# Designing a minibinder for Ribonuclease P protein component 4

The target is Ribonuclease P protein component 4.

Target sequence: MSQKTIAWDRIVQLNKKAGEFKSDSELSTNCLKVMENIASRLDITLTKEIKRSYCKSCKTIYGNCRVRLRKGIVTVTCGNCGDIRRLPYVKSTKLRNEKN

Starting binder: QKKLKRKKAYKEIKIYFKIFEKKYGVKIEFDEEGGSVTIRHNGKEIEIDDLIEFVKNYSESEVIEILFDLNSPENFLEFMKEIYKLIYRLLLNQ

Backbone model:
């Protein structure tokens, strides 16, 4: 197995474990921090799915959040820290390019 | 004419929303006049400003992908599939 293949297995497991530790936010956040460190050290770009699974501001797996499905805009408000994030949406030009 | 057909559809949607609340353990706030909905489930809140624009702007698979990426449980994803199909059928597929 290549070093990157082993690292990807670890990244996936850490993301999964972070989701399993929702009730223990310190453990969950530590899993995500370790995951990010592995990716950074090996110059691995995390997938969109992994990046979307947690709030980058407070490093918390999404559970409590507000999702607003407006015309042309999808926004997510983190229930832990209040950070607001826009999700890119590739099927609709309006949703993908809010300024266009 | 169009307002009457929409008003009839909203009344029918409201009845199904009450059924869905019991079946899936969700809370649904529906503003019949404006066509907006707020759905609450276990700390997750989904806000839809306009039901007609919602089904015009998003496919079912796009909605499910967004909510799956946000760590939604399977029973909530099943609920969102059913509510999307209902709204589409009653507001667009007539």
């Amino acid at each position: 197995m290549s070093q990157k293949t082993i690292a990807w297995d670890r990244i996936v497991q850490l993301n999964k474990k972070a989701g399993e530790f929702k009730s223990d936010s310190e453990l969950s956040t530590n899993c995500l921090k370790v995951m990010e460190n592995i990716a950074s050290r090996l110059d691995i770009t995390l997938t969109k799915e992994i990046k979307r699974s947690y709030c980058k501001s407070c490093k918390t797996i999404y559970g409590n959040c507000r999702v607003r499905l407006r015309k042309g805009i999808v926004t997510v408000t983190c229930g832990n820290c209040g950070d607001i994030r826009r999700l890119p949406y590739v099927k609709s030009t309006k949703l993908r390019n809010e300024k266009n | 004419q169009k307002k009457l057909k929409r008003k009839k559809a909203y009344k029918e949607i409201k009845i199904y929303f009450k059924i869905f609340e019991k079946k899936y353990g969700v809370k649904i706030e529906f503003d019949e006049e404006g066509g907006s909905v707020t759905i609450r489930h276990n700390g997750k809140e989904i806000e839809i400003d306009d039901l007609i624009e919602f089904v015009k702007n998003y496919s079912e698979s796009e909605v499910i992908e967004i909510l799956f990426d946000l760590n939604s449980p399977e029973n909530f994803l099943e609920f969102m599939k059913e509510i999307y199909k209902l709204i589409y059928r009653l507001l667009l597929n007539q």

Every structure here is computed, and each binding verdict comes from assessing a modelled interface, not from a measurement.

## 1. What does F54A do?

F54, in the binder's second helix, packs against target L69.

Prediction: The swap is strongly deleterious. Alanine hardly reaches L69, and binder G43 and K44 lose their hydrogen bonds to the target backbone. The large hydrophobic ring probably helps seat the binder.

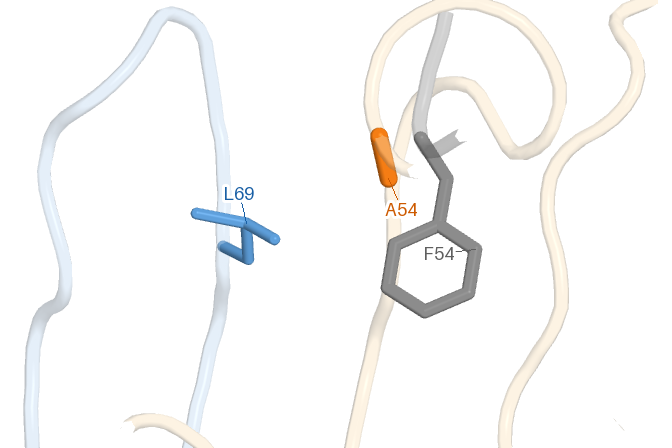
F54A beside target L69, with the old side chain gray, the new one orange and target residues blue. Dashes in these pictures mark polar contacts in a single prediction; a bond that most other predictions lack is treated as absent in the text.

## 2. How does E47D + D49K + F54H + S59N fare?

The binder's E47, on its third strand, and D49, in the following loop, form salt bridges with target R66, R68 and R70. F54 rests on target L69, and S59 grazes target K91.

Prediction: Affinity is far lower, and the model finds no reliable binding position. Placing lysine beside arginines may contribute, but the swaps cannot be judged separately.

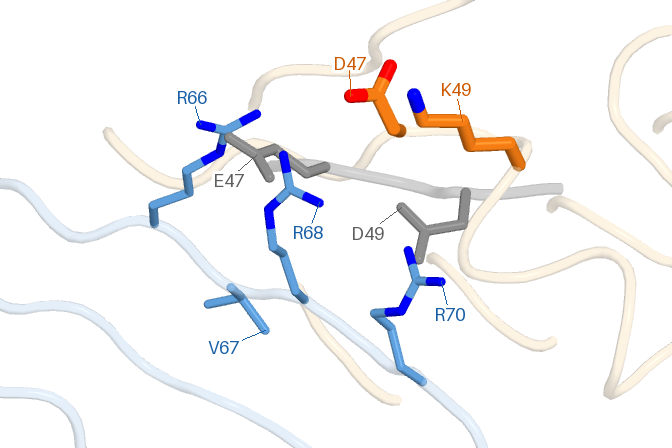
E47D and D49K with target R66, V67, R68 and R70.

## 3. What about N42V + G43D + F54Y + Y58F?

In the binder, N42 brushes target N64, G43 makes a backbone hydrogen bond with target C65, and F54 meets target L69. Loop residue Y58 packs on target L69, V74 and Y89 and hydrogen-bonds to the backbone of R70 and I73.

Prediction: The calculation heavily disfavors this set. It yields no trustworthy complex, so contacts cannot reveal which swap is responsible.

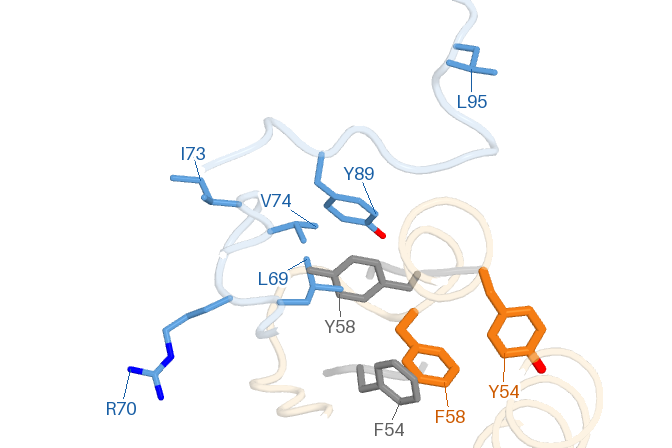
Y58F and F54Y near target L69, R70, I73, V74 and Y89.

## 4. What happens with N42F + E47G + E53R + D69E?

Binder E47 pairs its backbone with target V67 and L69, while binder D69 forms a salt bridge with target R52. N42 and E53 only skim target N64 and K71.

Prediction: The combination is very harmful, leaving the binder's placement uncertain. Glycine removes an acidic side chain and tends to weaken strands, which could be part of the cause.

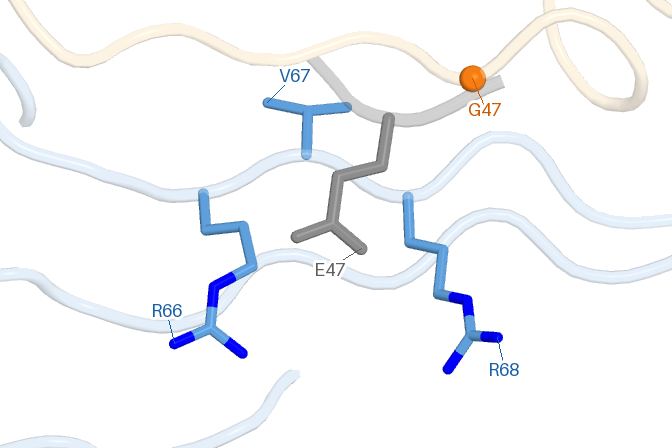
E47G, overlaid on the earlier pose, with target R66, V67 and R68.

## 5. How does F54G compare?

This swap removes the whole binder side chain that lies against target L69.

Prediction: Affinity is lower. Glycine keeps no lasting contact with the target, and binder D49 loses its salt bridge to target R68. As with alanine, the missing ring is the likely cost, though the contacts do not explain why glycine suffers less.

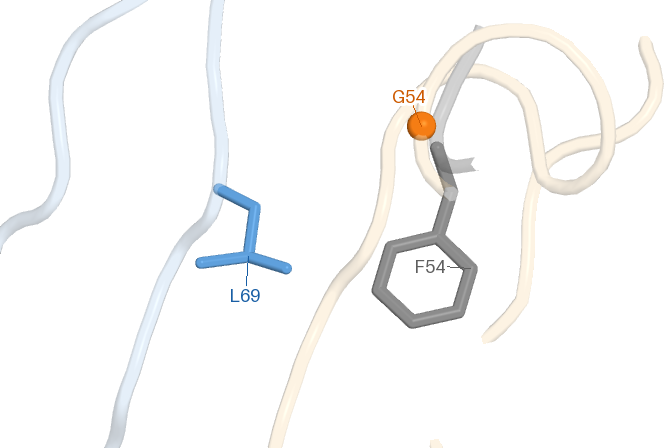
F54G beside target L69.

## 6. What comes of E45R + E47P + F54P + E62K?

Binder E45 and E47 pair backbone to backbone with target C65, V67 and L69. F54 packs on target L69, and E62 on target K91.

Prediction: These swaps are severely deleterious, and no convincing complex emerges. Proline lacks the amide hydrogen used in strand pairing and helices, and the charge reversals face a basic surface. Any of these could matter.

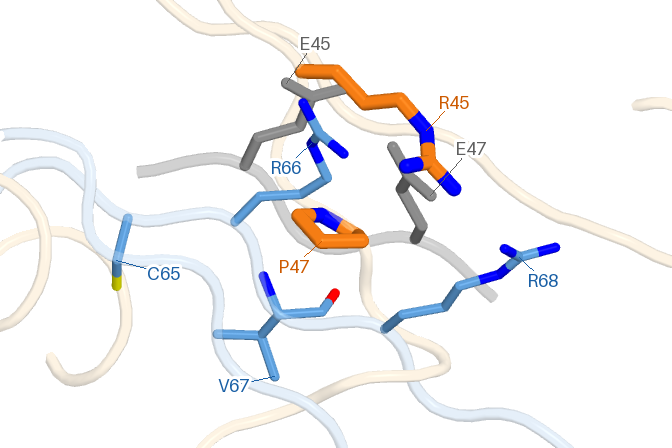
E47P and E45R, overlaid on the earlier pose, with target C65, R66, V67 and R68.

## 7. What does N57Y change?

N57, in the binder's second helix, makes only glancing contact with target K71 and G72.

Prediction: The swap is beneficial and becomes the baseline. Tyrosine packs against K71 and G72, and binder D49 gains a backbone hydrogen bond with target L69 and packing on R68 and R70. The larger side chain probably covers a target loop that asparagine leaves exposed.

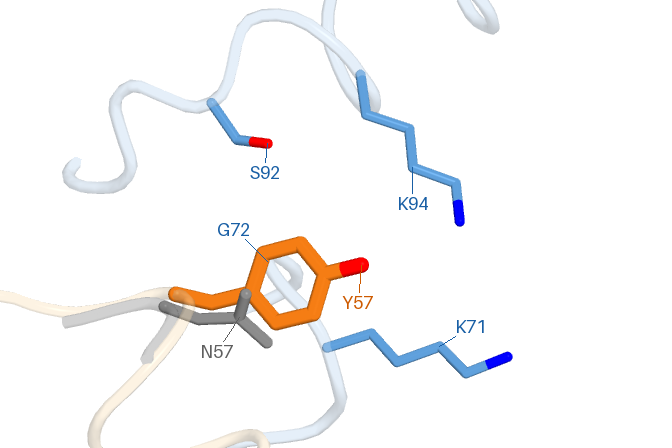
N57Y with target K71, G72, S92 and K94.

## 8. How does G43L + E53Q + Y57Q + D69E fare?

Binder G43 bonds to the backbone of target C65, E53 and Y57 pack on target K71, and D69 engages target R52 and Y89.

Prediction: Affinity falls far below the baseline, with no dependable pose. Giving up the new tyrosine or crowding the glycine's loop might hurt, but neither is tested alone here.

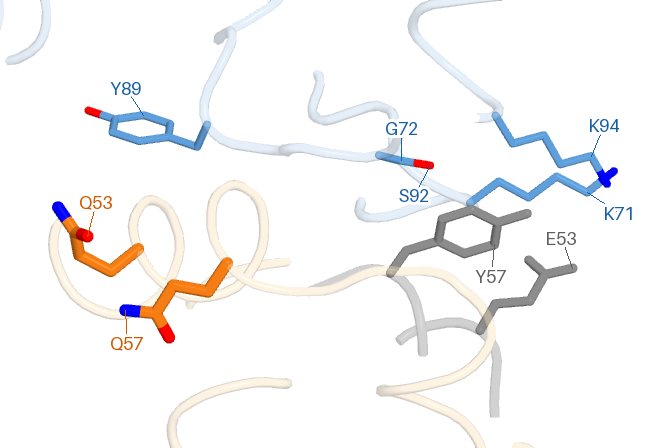
Y57Q and E53Q, overlaid on the earlier pose, near target K71, G72 and Y89.

## 9. What is the effect of Y58V?

In the baseline, binder Y58 packs on target L69, G72 and V74 and hydrogen-bonds to the backbone of I73.

Prediction: Valine is highly harmful. It makes no persistent target contact, and neighboring Y57 slips off target G72. It seems too short to reach this largely hydrophobic patch.

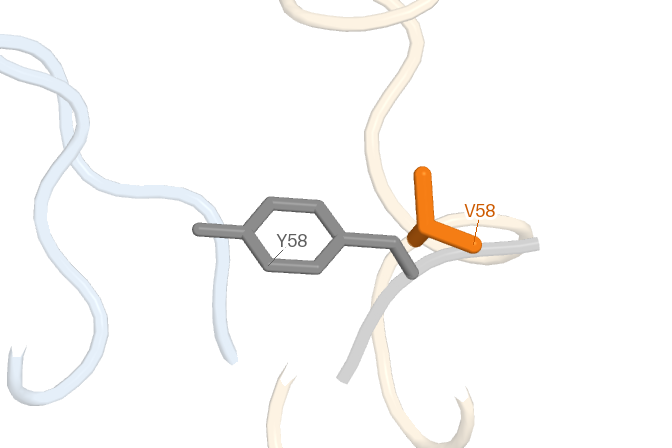
Y58V, with the old binder overlaid on the new pose and no target residue close enough to draw.

## 10. What does V37A do?

V37 sits on the binder's second strand, without steady contact with the target.

Prediction: The swap is neutral and is not kept. Alanine stays clear of the target too, which probably explains the indifference.

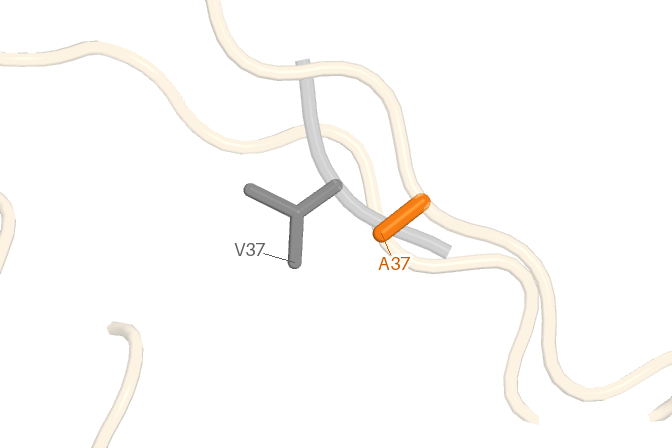
V37A, with no target residue near enough to show.

## 11. And K2R?

K2, in the binder's first helix, has no regular partner on the target.

Prediction: The change is harmless but brings no gain, so the baseline stands. Arginine preserves the charge and likewise stays off the interface.

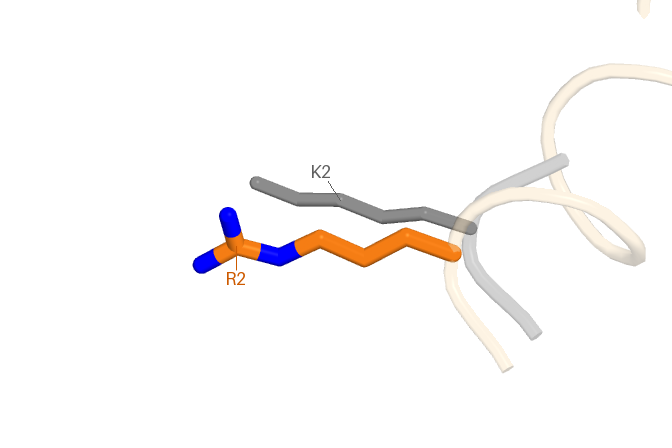
K2R, with no target residue within drawing range.

## 12. How does Y58W compare?

Binder Y58 lies against target L69, G72 and V74, with a hydrogen bond to the backbone of I73.

Prediction: The calculation disfavors tryptophan. It packs on target V74 and Y89 but gives up L69, G72 and the hydrogen bond. Together with the valine result, this suggests that shape matters as well as bulk.

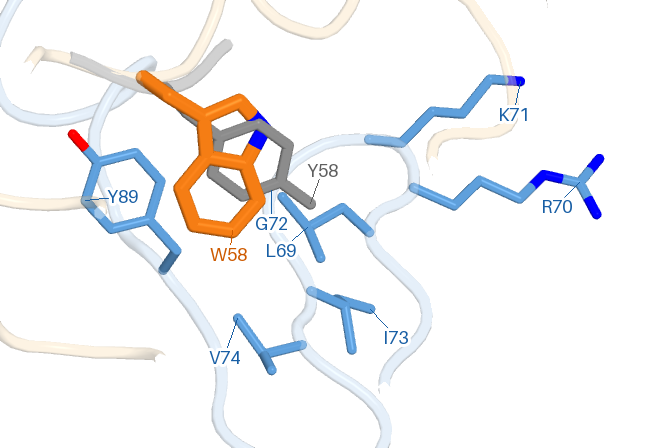
Y58W with target L69, G72, I73, V74 and Y89.

## 13. What happens with Y58F + L67F + S72A + P73S?

Of these binder residues, only Y58 steadily touches the target, at L69, G72, I73 and V74. L67 is in the third helix, and S72 and P73 are in the loop after it.

Prediction: Affinity is higher, and all four swaps enter the baseline. F58 loses the hydrogen bond but packs on target L69, G72, V74 and V90, while F67 reaches target V67 and L69. A72 and S73 stay off the target, and binder E65 gains a salt bridge with target R52. Fuller hydrophobic coverage is a plausible reason, although no single swap can take the credit.

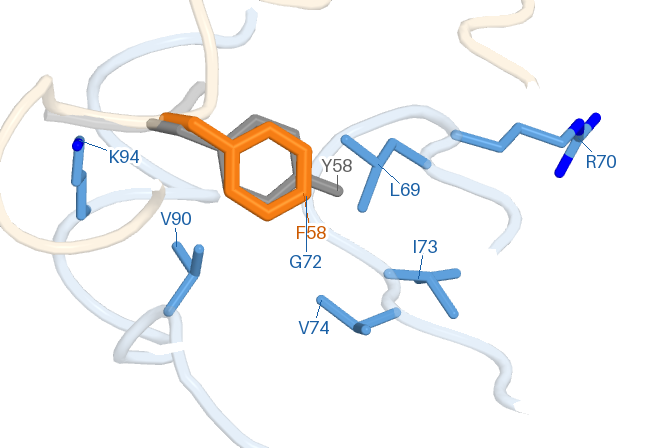
Y58F with target L69, G72, V74 and V90.

## 14. What about K2R + K44M + K56E?

K44, on the binder's third strand, packs on target C65 and hydrogen-bonds to the backbone of G63. K2 and K56 have no lasting target contacts.

Prediction: The trio is helpful and is carried forward. M44 packs on target G63 and C65, and binder N71 gains contacts with target K22 and I61. R2 and E56 remain off the interface. Since K2R was neutral earlier, methionine's packing or reduced positive charge near a basic target seems the likelier explanation.

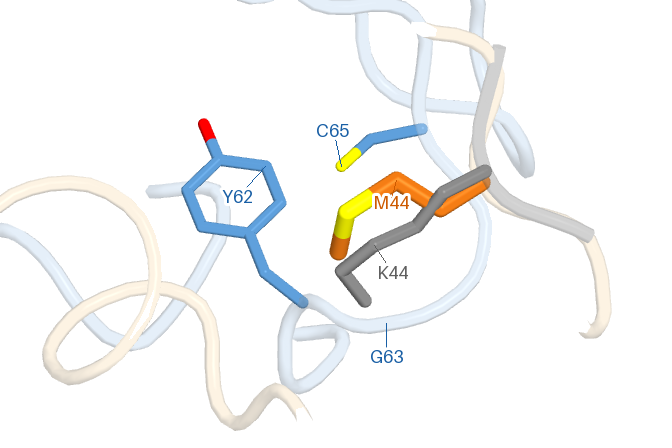
K44M with target Y62, G63 and C65.

## 15. How does M44W + E47K + I48V + F58Y fare?

Binder M44 covers target G63 and C65, E47 packs on target R68, and I48 grazes target L69. F58 sits on the patch around target V74.

Prediction: The set is deleterious and is dropped. W44 touches more of the target, but binder G43 loses its backbone bond to C65. K47 keeps the strand pairing while putting positive charge near target R68, and V48 changes little. Y58 regains hydrogen bonds but leaves target L69, G72 and V90. Repulsion and altered packing may both contribute.

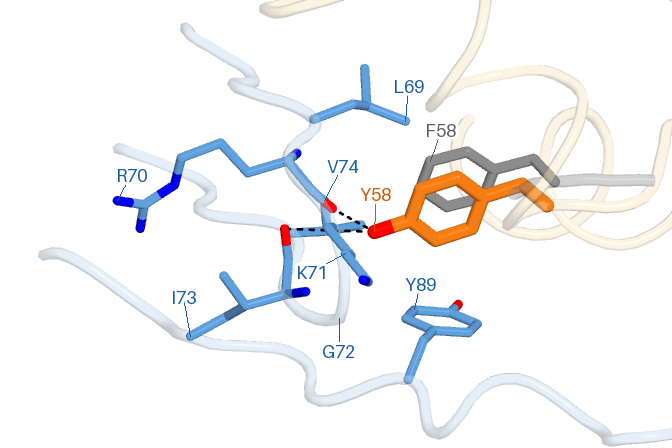
F58Y with target L69, R70, G72, I73, V74 and Y89.

## 16. What comes of E45Q + F58E + E65F + N71T?

Binder E45 pairs with the target strand, F58 packs around target V74, and E65 contacts target R52 and Y89. Binder N71 hydrogen-bonds with target K22, S53 and Y62.

Prediction: Affinity is much lower, and the binder shifts. Q45 keeps the pairing, but E58 only brushes target Y89, F65 has no stable contact, and T71 loses the bonds to S53 and Y62. A charged residue probably suits the hydrophobic patch poorly, though it is just one of several changes.

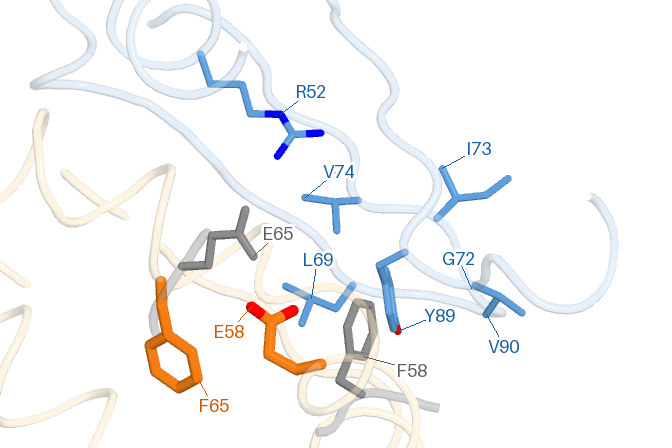
F58E and E65F near target R52, L69, V74, Y89 and V90.

## 17. What does E45D + Y57F + F58I do?

Binder E45 bonds to the backbone of target C65 and V67. Y57 packs on target K71, G72 and N97, and F58 on target L69, G72, V74 and V90.

Prediction: The calculation strongly disfavors this variant. D45 preserves the pairing and F57 loses only N97, whereas I58 retains just G72. This echoes Y58V and makes the loss of the ring at 58 the leading suspect.

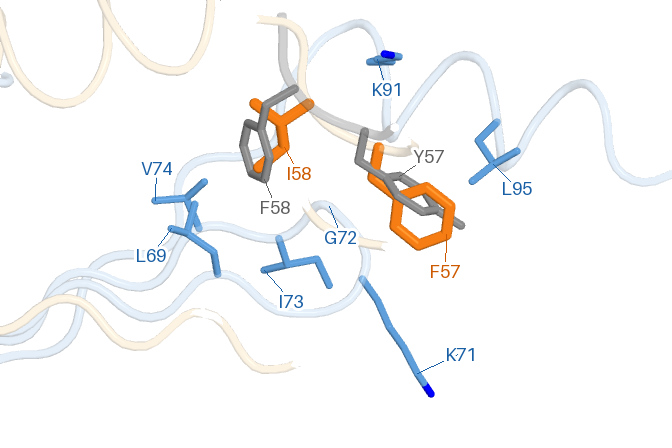
Y57F and F58I near target L69, K71, G72 and V74.

## 18. How does Y57I compare?

Binder Y57 rests against target K71, G72 and N97.

Prediction: Affinity is about the same, and the baseline keeps tyrosine. Isoleucine holds on to K71 and trades the other contacts for target V90 and L95. This position appears to value nonpolar packing without requiring a ring.

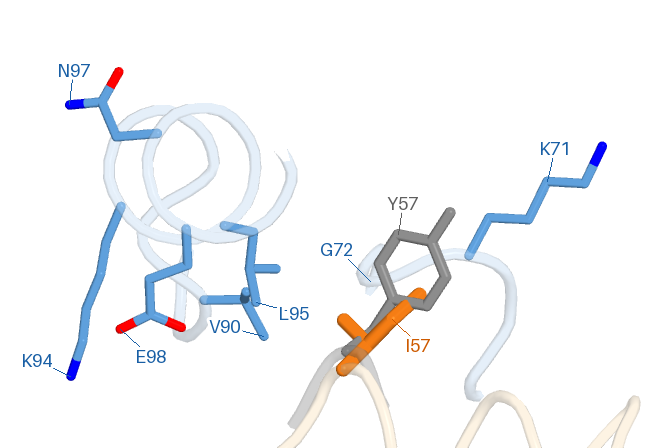
Y57I with target K71, G72, V90, L95 and N97.

## 19. What happens with N42S + E45I + E65R?

Binder N42 skims target G63, and E45 pairs with target C65 and V67. E65 forms a salt bridge with target R52 and packs on Y89.

Prediction: The set is neutral and is not adopted. S42 remains peripheral, and I45 keeps the backbone bonds while packing on target R66. R65 gives up the salt bridge but packs on target E49 and Y89, so gains and losses may cancel.

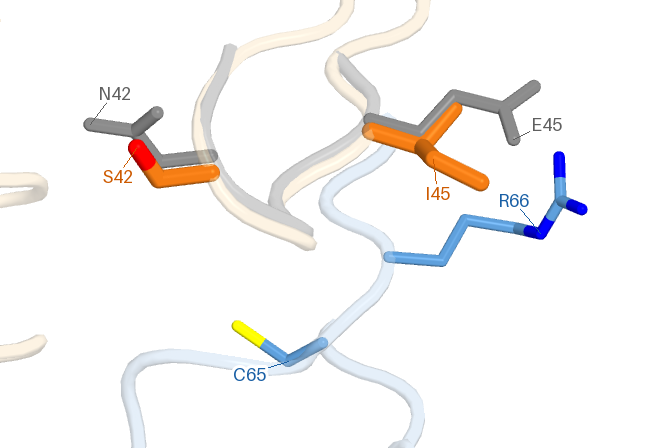
E45I and N42S with target C65 and R66.

## The best design

The baseline from step 14 is the best overall, with a confidently modelled interface and predicted affinity far above the start. It carries K2R + K44M + K56E + N57Y + Y58F + L67F + S72A + P73S.

Final binder: QRKLKRKKAYKEIKIYFKIFEKKYGVKIEFDEEGGSVTIRHNGMEIEIDDLIEFVEYFSESEVIEIFFDLNASENFLEFMKEIYKLIYRLLLNQ

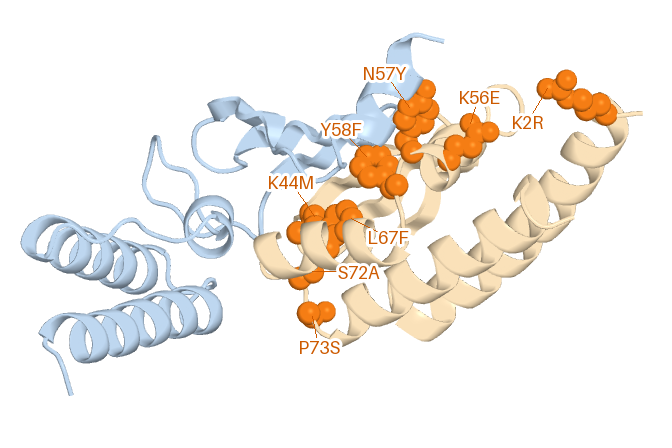
The final complex, with the target pale blue, the binder pale orange and side chains that differ from the start as orange spheres.

## What this target wants

The predictions favor a binder that pairs its backbone with target C65, V67 and L69, here through positions 43, 45, 47 and 49. Position 45 keeps that pairing with several different side chains. Methionine at 44 packs alongside it in the best design.

The favored hydrophobic contacts center on target L69 and V74. Binder positions 54 and 58 do best with phenylalanine, though the gain at 58 comes in a group, along with F67. Binder I66 and L70 extend the coverage to target Y89, Y62 and V76. Position 57 suits a sizable side chain, tyrosine or isoleucine, against target K71.

Around this core, the best model places acids opposite basic residues: binder D49 against target R68 and R70, E65 and D69 against R52, and E62 against K94. The acid at 65 appears replaceable. Binder N71 adds hydrogen bonds at the edge.

The calculations argue most directly against shrinking position 54 and against valine or tryptophan at 58. Evidence from combined swaps also suggests avoiding proline or glycine at 47, positive charge at 47 or 49, and isoleucine or glutamate at 58.